A minibinder for a Capnocytophaga DUF4286 protein

We start with a helical minibinder of 92 residues, set against the strands, loops and one helix of a DUF4286 domain-containing protein from Capnocytophaga. Every structure and binding effect here comes from computation, and none has been measured in a laboratory.

The target: MKYIYNVTYHVAPQVAAQWQDWIAERLPQWLKQSHFAQVKILKIHLDHPDSEAFSLQYETEDKEIAARFQAEQELIHRQAIYEQFGEKVLSFGTLLEEKETLVSD

The starting design: QNLSSLSYSEQIRELRRALRAFRRMRGGGLTPEQIKEIMRRLLIDEGMPPEEVERVIKNSVSPGDLFFQLLNNYPAYAARLLAALQRFVRQR

A model of the two together, with the target as the first chain:
């Protein structure tokens, strides 16, 4: 895999279960509309969190798919989340390019 | 030592405290749009180039989102903005 668009979500504990249900319901459509090959949902484990944290990693071999998502879709997703959860859910997206994978013997 | 004196979680907590204080201001609470306008003015006063301020404002859906995008893209200006917001709230 060559390109990953990572979105890290910081979710207030009071809405974490609701947000997880909400995102799970919408993620299939978001994936289809964005043309990413797949998305991984990761829980970010914090020692003593003031919030819960999750990472959504959209993966593609096509740079244009990732660039278009960054330019057009990511803001639309933030707007949809704001309409549902207000500022109890905040997020930031980062475009990543896989440079090298090292494998141990 | 650290990239800032506060973690993301701690900075989010301080931002939320400041935003809640806007709701306690005399004369009624401020709307999200009014808060974003205050943030715009404060960023300009802190020396952020106006065209960059406009770009950040347009790429945000709320005051909290604006701060969080700024924190990740312009952490020095985010720190200045947070301090300025806290001062603004205390003076009211």
């Amino acid at each position: 895999m060559k390109y990953i668009y990572n979105v890290t979500y910081h979710v207030a504990p009071q809405v974490a279960a609701q947000w997880q249900d909400w995102i799970a319901e919408r993620l299939p459509q978001w994936l289809k509309q964005s043309h990413f090959a797949q998305v991984k949902i990761l829980k970010i484990h914090l020692d003593h969190p003031d919030s819960e944290a999750f990472s959504l990693q959209y993966e593609t071999e096509d740079k244009e798919i990732a660039a278009r998502f960054q330019a057009e879709q990511e803001l639309i997703h933030r707007q949809a989340i704001y309409e549902q959860f207000g500022e109890k859910v905040l997020s930031f997206g980062t475009l990543l390019e896989e440079k090298e994978t090292l494998v141990s013997d | 030592q650290n990239l800032s004196s506060l973690s993301y979680s701690e900075q989010i907590r301080e931002l939320r405290r400041a935003l809640r204080a806007f709701r306690r201001m005399r004369g009624g609470g401020l709307t999200p749009e009014q808060i974003k306008e205050i943030m715009r003015r404060l960023l300009i006063d802190e020396g952020m180039p106006p065209e960059e301020v406009e770009r950040v404002i347009k790429n945000s859906v709320s005051p909290g989102d604006l701060f969080f995008q700024l924190l990740n893209n312009y952490p020095a200006y985010a720190a200045r903005l947070l301090a300025a917001l806290q001062r603004f709230v205390r003076q009211r």

The binder's first helix lies against target His10 and a loop bearing Asp50. The end of its third helix and the following loop meet target Arg78, Tyr82 and Glu87, while its fourth helix covers the target strand from Leu90 to Phe92. Mutations are always in the binder, and each design is compared with the parent sequence, the best so far.

We begin with N59D/S60F. Binder Asn59, in the third helix, hydrogen bonds to target Arg78, and neighboring Ser60 only grazes the target. The pair is predicted to be tolerated, with no real gain, so the parent stays. Asp59 rests against target Leu75, and Phe60 finds no steady partner. New hydrogen bonds elsewhere may offset those lost to Arg78.

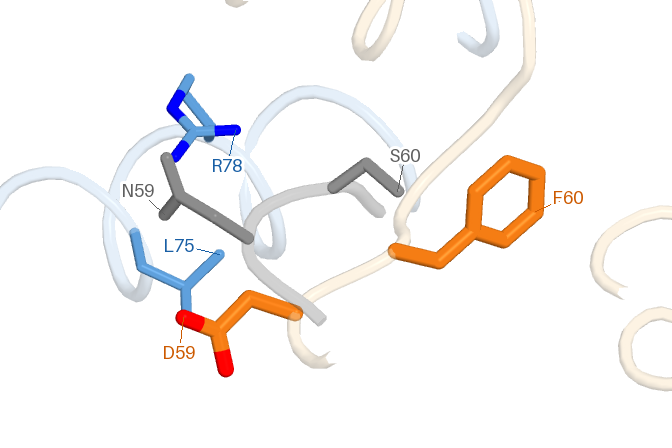
N59D/S60F near target Leu75 and Arg78, with old side chains in gray, new ones in orange and target residues in blue. These views use one predicted model apiece and draw its polar contacts as dashes; the description keeps to bonds found in a majority of the models.

Next is S9E/V56A. Binder Ser9, in the first helix, touches target Asp50, while Val56, in the third, has no lasting target contact. Predicted affinity rises, and this becomes the parent sequence. Glu9 hydrogen bonds to target His10 and Ser51, and Ala56 stays out of contact. Glutamate's longer reach is a plausible explanation, though the mutations are not tested separately.

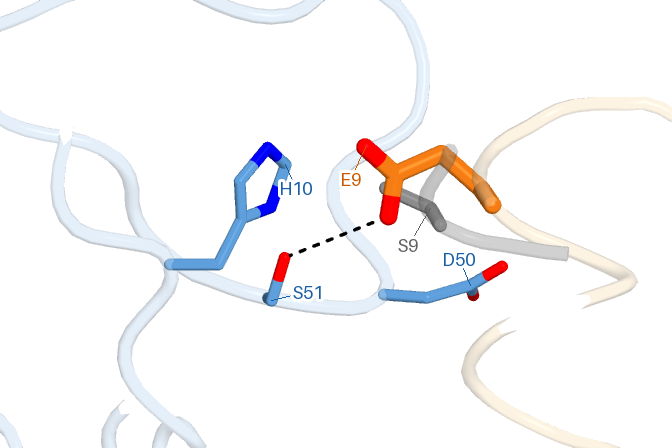
S9E with target His10, Asp50 and Ser51.

S62L/F68M changes a binder loop serine that touches target Tyr82 and hydrogen bonds to Glu87, and a fourth-helix phenylalanine lying on target His10, Leu90, Ser91 and Phe92. It is expected to hurt badly and is dropped. Met68 keeps the strand contacts but loses His10. Leucine has no hydroxyl to offer Glu87, and binder Asn59 also lets go of target Arg78, so the polar anchoring probably suffers.

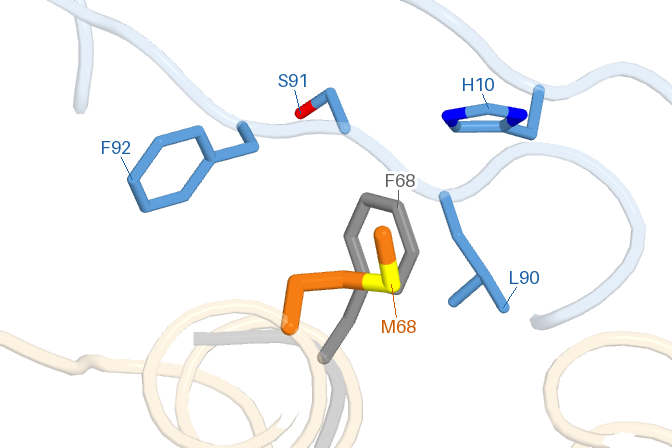
F68M with target His10, Leu90, Ser91 and Phe92.

In D65E/F68N, the same phenylalanine changes along with binder Asp65, which forms a salt bridge to target Arg78. The design scores far below the parent. It cannot be placed reliably on the target, so we have no contacts to read. A longer acid might misalign the bridge, and asparagine may suit the largely hydrophobic patch poorly.

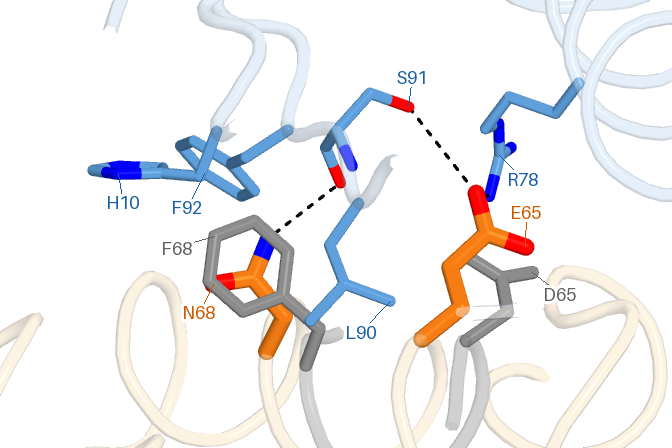
D65E/F68N with target His10, Arg78, Leu90, Ser91 and Phe92.

E9K/S60V reverses the charge of the binder residue bonded to target His10 and Ser51, and replaces the peripheral Ser60. Predicted affinity falls sharply, and we keep the parent. Again the binding arrangement is uncertain. Lysine cannot accept hydrogen bonds as glutamate does, but the branched valine could equally disturb the binder's loop.

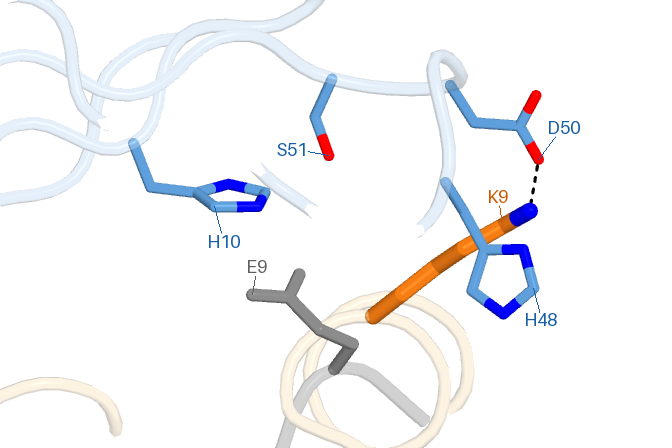
E9K with target His10, His48, Asp50 and Ser51.

Now take L3P/N72H. Binder Leu3, near the chain's start, makes no steady target contact, and Asn72, in the fourth helix, leans on target Phe92. Predicted affinity is essentially unchanged, and neither mutation is kept. His72 leans on the same ring and Pro3 remains uninvolved, which may be why little changes.

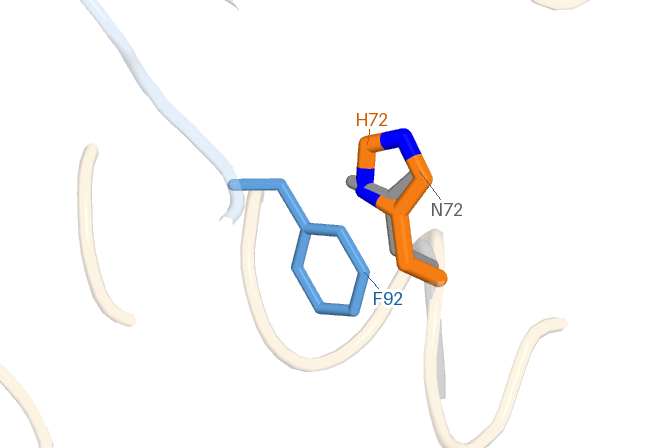
N72H beside target Phe92.

S62V/G64Y alters two binder residues that hydrogen bond to target Glu87, the serine and a glycine that uses its backbone at the start of the fourth helix. This is predicted to be severely damaging and is set aside. No dependable model of the complex emerges. Valine lacks the hydroxyl, and tyrosine may crowd the backbone's close approach.

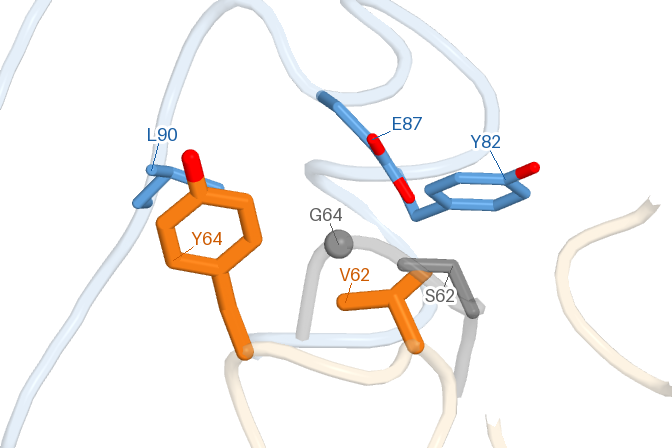
S62V/G64Y with target Tyr82, Glu87 and Leu90.

With I12M/P63H, we change first-helix Ile12, which sits on target His10, and fourth-helix Pro63, which brushes target Glu87. The design scores below the parent. Met12 keeps its contact and His63 gains hydrogen bonds to Glu87, but binder Glu9 loses its hydrogen bonds and binder Arg13 its salt bridge to target Asp50. Losing proline's rigidity may cost more than the new bonds repay.

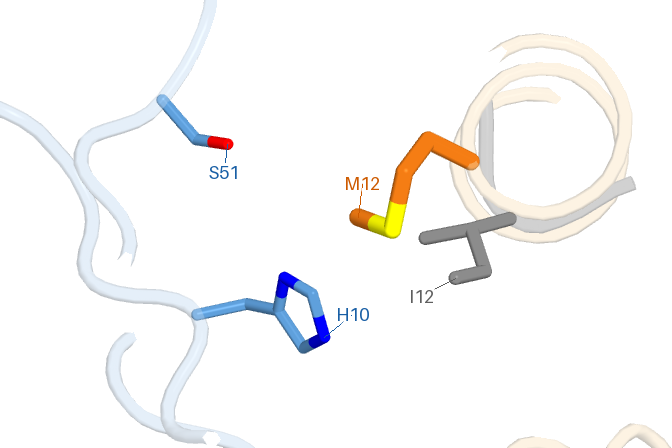
I12M with target His10 and Ser51, the old binder overlaid on the new pose.

I12A/R16I removes that same isoleucine and a first-helix arginine that hydrogen bonds to the backbone of target Glu87 and Lys88. It is expected to enhance affinity, and both mutations enter the parent sequence. Ala12 now meets target His48, Ile16 meets target Asp50, and binder Tyr8 settles against target Thr8, Ile44 and Leu46. The smaller side chains seem to let the helix reseat, even though Glu9 and Arg13 give up their polar bonds.

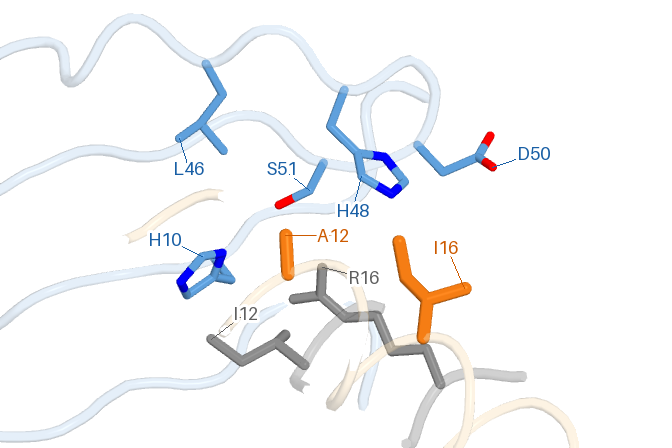
I12A/R16I with target His10, Leu46, His48, Asp50 and Ser51, the old binder overlaid on the new pose.

S62V/G64N returns to the binder serine and glycine that hold target Glu87. It is expected to reduce affinity greatly and is discarded. The binder again has no well-defined placement. Every design replacing Ser62 has fared very poorly, which suggests its hydroxyl matters, although another mutation always accompanies it.

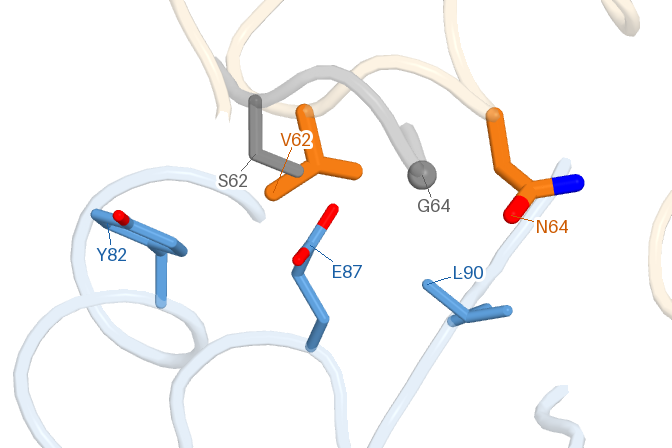
S62V/G64N with target Tyr82, Glu87 and Leu90.

Y8H/E9D changes the binder tyrosine on target Thr8, Ile44 and Leu46, and the glutamate that now touches only Leu46. It scores about level with the parent, which we retain. His8 keeps just Ile44, while Asp9 hydrogen bonds to the backbone of target Asp47 and His48. Those bonds may balance the lost packing and the repulsion from Asp47's nearby charge.

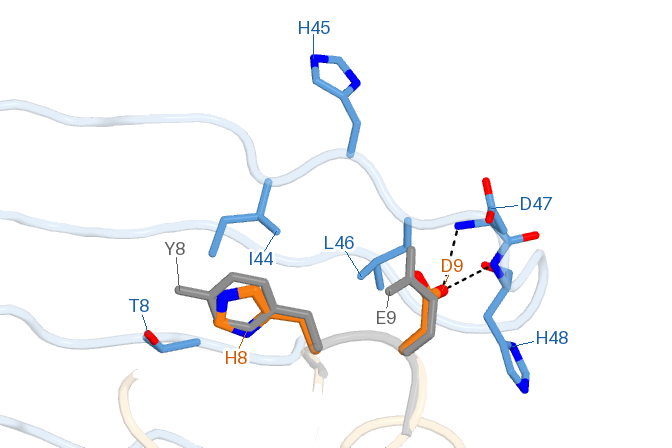
Y8H/E9D with target Thr8, Ile44, Leu46, Asp47 and His48.

In E9Q/F68D, binder Glu9, next to target Leu46, loses its charge, and Phe68, over target His10 and the strand, becomes an acid. Predicted affinity falls, so the parent stands. Gln9 only skims the target loop. Asp68 touches target Leu90 and bonds to the backbone of Ser91, but burying a charge there is probably costly.

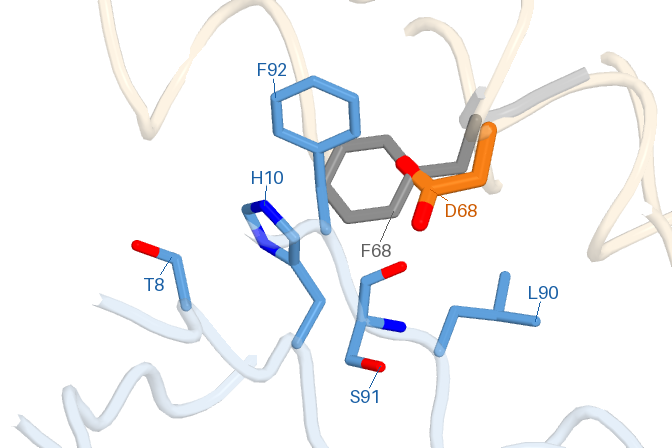
F68D with target Thr8, His10, Leu90, Ser91 and Phe92.

R13Q/N59Q replaces binder Arg13, now just brushing target His48, and Asn59, bonded to target Arg78 through both backbone and side chain. The pair is expected to hurt and is not adopted. Gln13 has no steady partner, and Gln59 keeps only the backbone bond. Binder Gln11 also loses a hydrogen bond to target His10, so several small losses may add up.

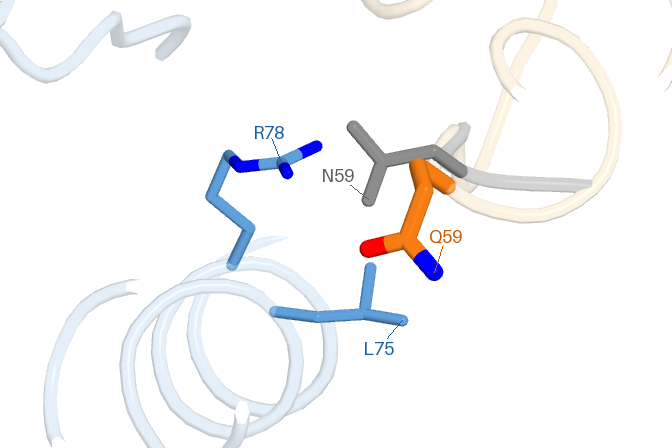
N59Q with target Leu75 and Arg78.

Q11H/P63A changes that first-helix glutamine bonded to target His10, and the binder proline at the edge of target Glu87. This design scores below the parent too. His11 makes no lasting contact, while Ala63 bonds to Glu87 through its backbone. The lost glutamine bond may matter, and so may the proline, since neither replacement for it has come with a gain.

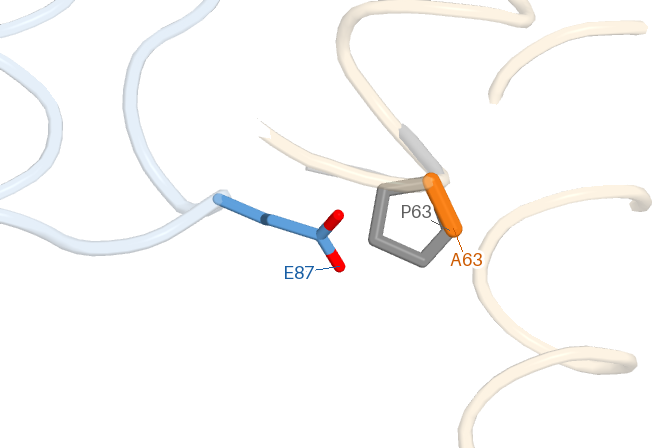
P63A beside target Glu87.

E9D/F68A shortens the binder acid beside target Leu46 and removes the ring covering target His10 and the strand. It is predicted to be advantageous and becomes the parent sequence. Asp9 fits against target Leu46, Asp47 and His48, bonding to Asp47's backbone despite their like charges. Ala68 hardly reaches the target, but binder Gln11 gains target Phe92, binder Gln69 regains target Arg78, and binder Asn72 bonds to the backbone of target Gly93. A small nonpolar residue may let its neighbors settle in, though the credit belongs to the pair.

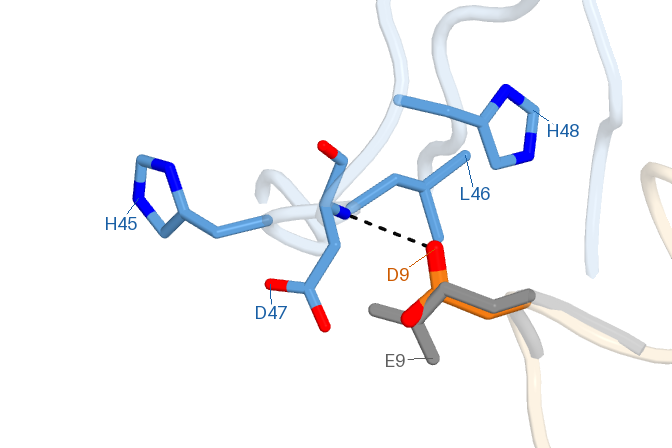
E9D with target His45, Leu46, Asp47 and His48.

Y8W/A68M enlarges binder Tyr8, on target Thr8 and Ile44, and Ala68, just within reach of the strand. It is expected to reduce affinity, and the parent is kept. Trp8 adds target Phe92 and Met68 recovers the old phenylalanine's contacts, but binder Asn72 loses its bond to target Gly93. The extra bulk may prop the surfaces apart.

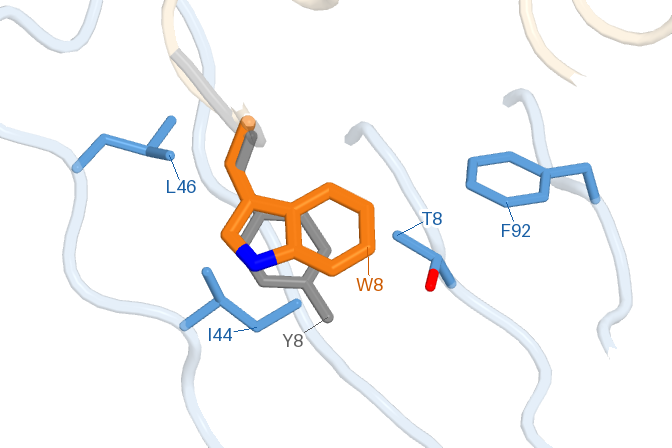
Y8W with target Thr8, Ile44, Leu46 and Phe92.

Y8L/Q69L replaces the same tyrosine and fourth-helix Gln69, which touches target Arg78 and hydrogen bonds to the backbone of target Ser91. Predicted affinity falls steeply, and both mutations are left behind. Leu8 reaches only target Ile44, and Leu69 has no steady contact. Leucine cannot replace the amide's hydrogen bond, a likely part of the cost.

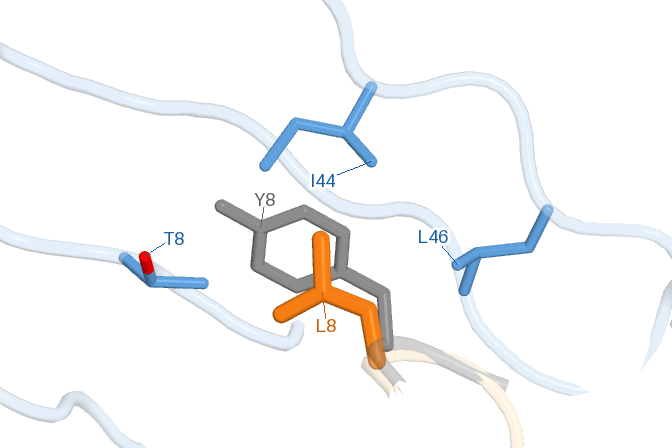
Y8L with target Thr8, Ile44 and Leu46.

Y8L/V61A pairs that tyrosine mutation with a change to binder Val61, a loop residue against target Gln79 and Tyr82. It is predicted to be damaging and is not kept. Ala61 retains both partners, and Leu8 again reaches only Ile44. In both Y8L designs, binder Gln11 loses target His10 and binder Leu15 loses target Leu90, suggesting that a ring at position 8 helps seat the helix.

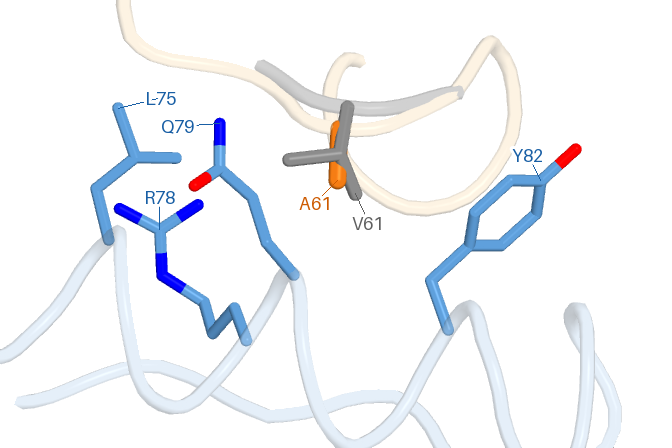
V61A with target Leu75, Arg78, Gln79 and Tyr82.

The best design overall is therefore the one reached with E9D/F68A. It carries S9D/I12A/R16I/V56A/F68A relative to the start, scores far above it, and has a confidently predicted interface.

Its sequence: QNLSSLSYDEQARELIRALRAFRRMRGGGLTPEQIKEIMRRLLIDEGMPPEEVERAIKNSVSPGDLFAQLLNNYPAYAARLLAALQRFVRQR

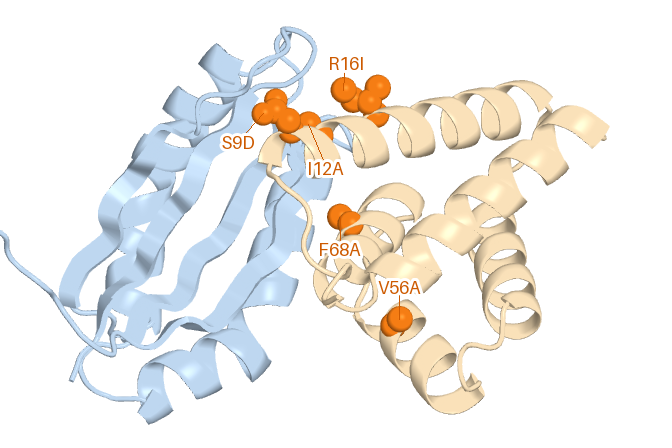
The final complex, with the target in pale blue, the binder in pale orange and side chains that differ from the start as orange spheres.

So what does this target want? Remembering that mutations came in pairs, the predictions favor a first helix with a modest ring at position 8 against target Ile44, a short acid at 9 for the backbone of target Asp47, and glutamine at 11 for target His10. Alanine at 12 and isoleucine at 16 work together. In the final model, binder Leu15 and Leu19 also cover target Leu90, and binder Arg26 forms a salt bridge with target Glu87.

Further along the binder, the predictions favor keeping Ser62 and Gly64 for target Glu87, with Pro63 between them, and Val61 against target Tyr82. They favor Asn59 and Asp65 for target Arg78, the amides of Gln69 and Asn72 for the target's strand backbone, and a small nonpolar residue at 68. They argue against hydrophobic replacements at 62 or 69, any side chain at 64, polar residues at 68, lysine at 9, and leucine or tryptophan at 8. Here, a better predicted fit repeatedly comes with smaller side chains, provided the central hydrogen bonds survive.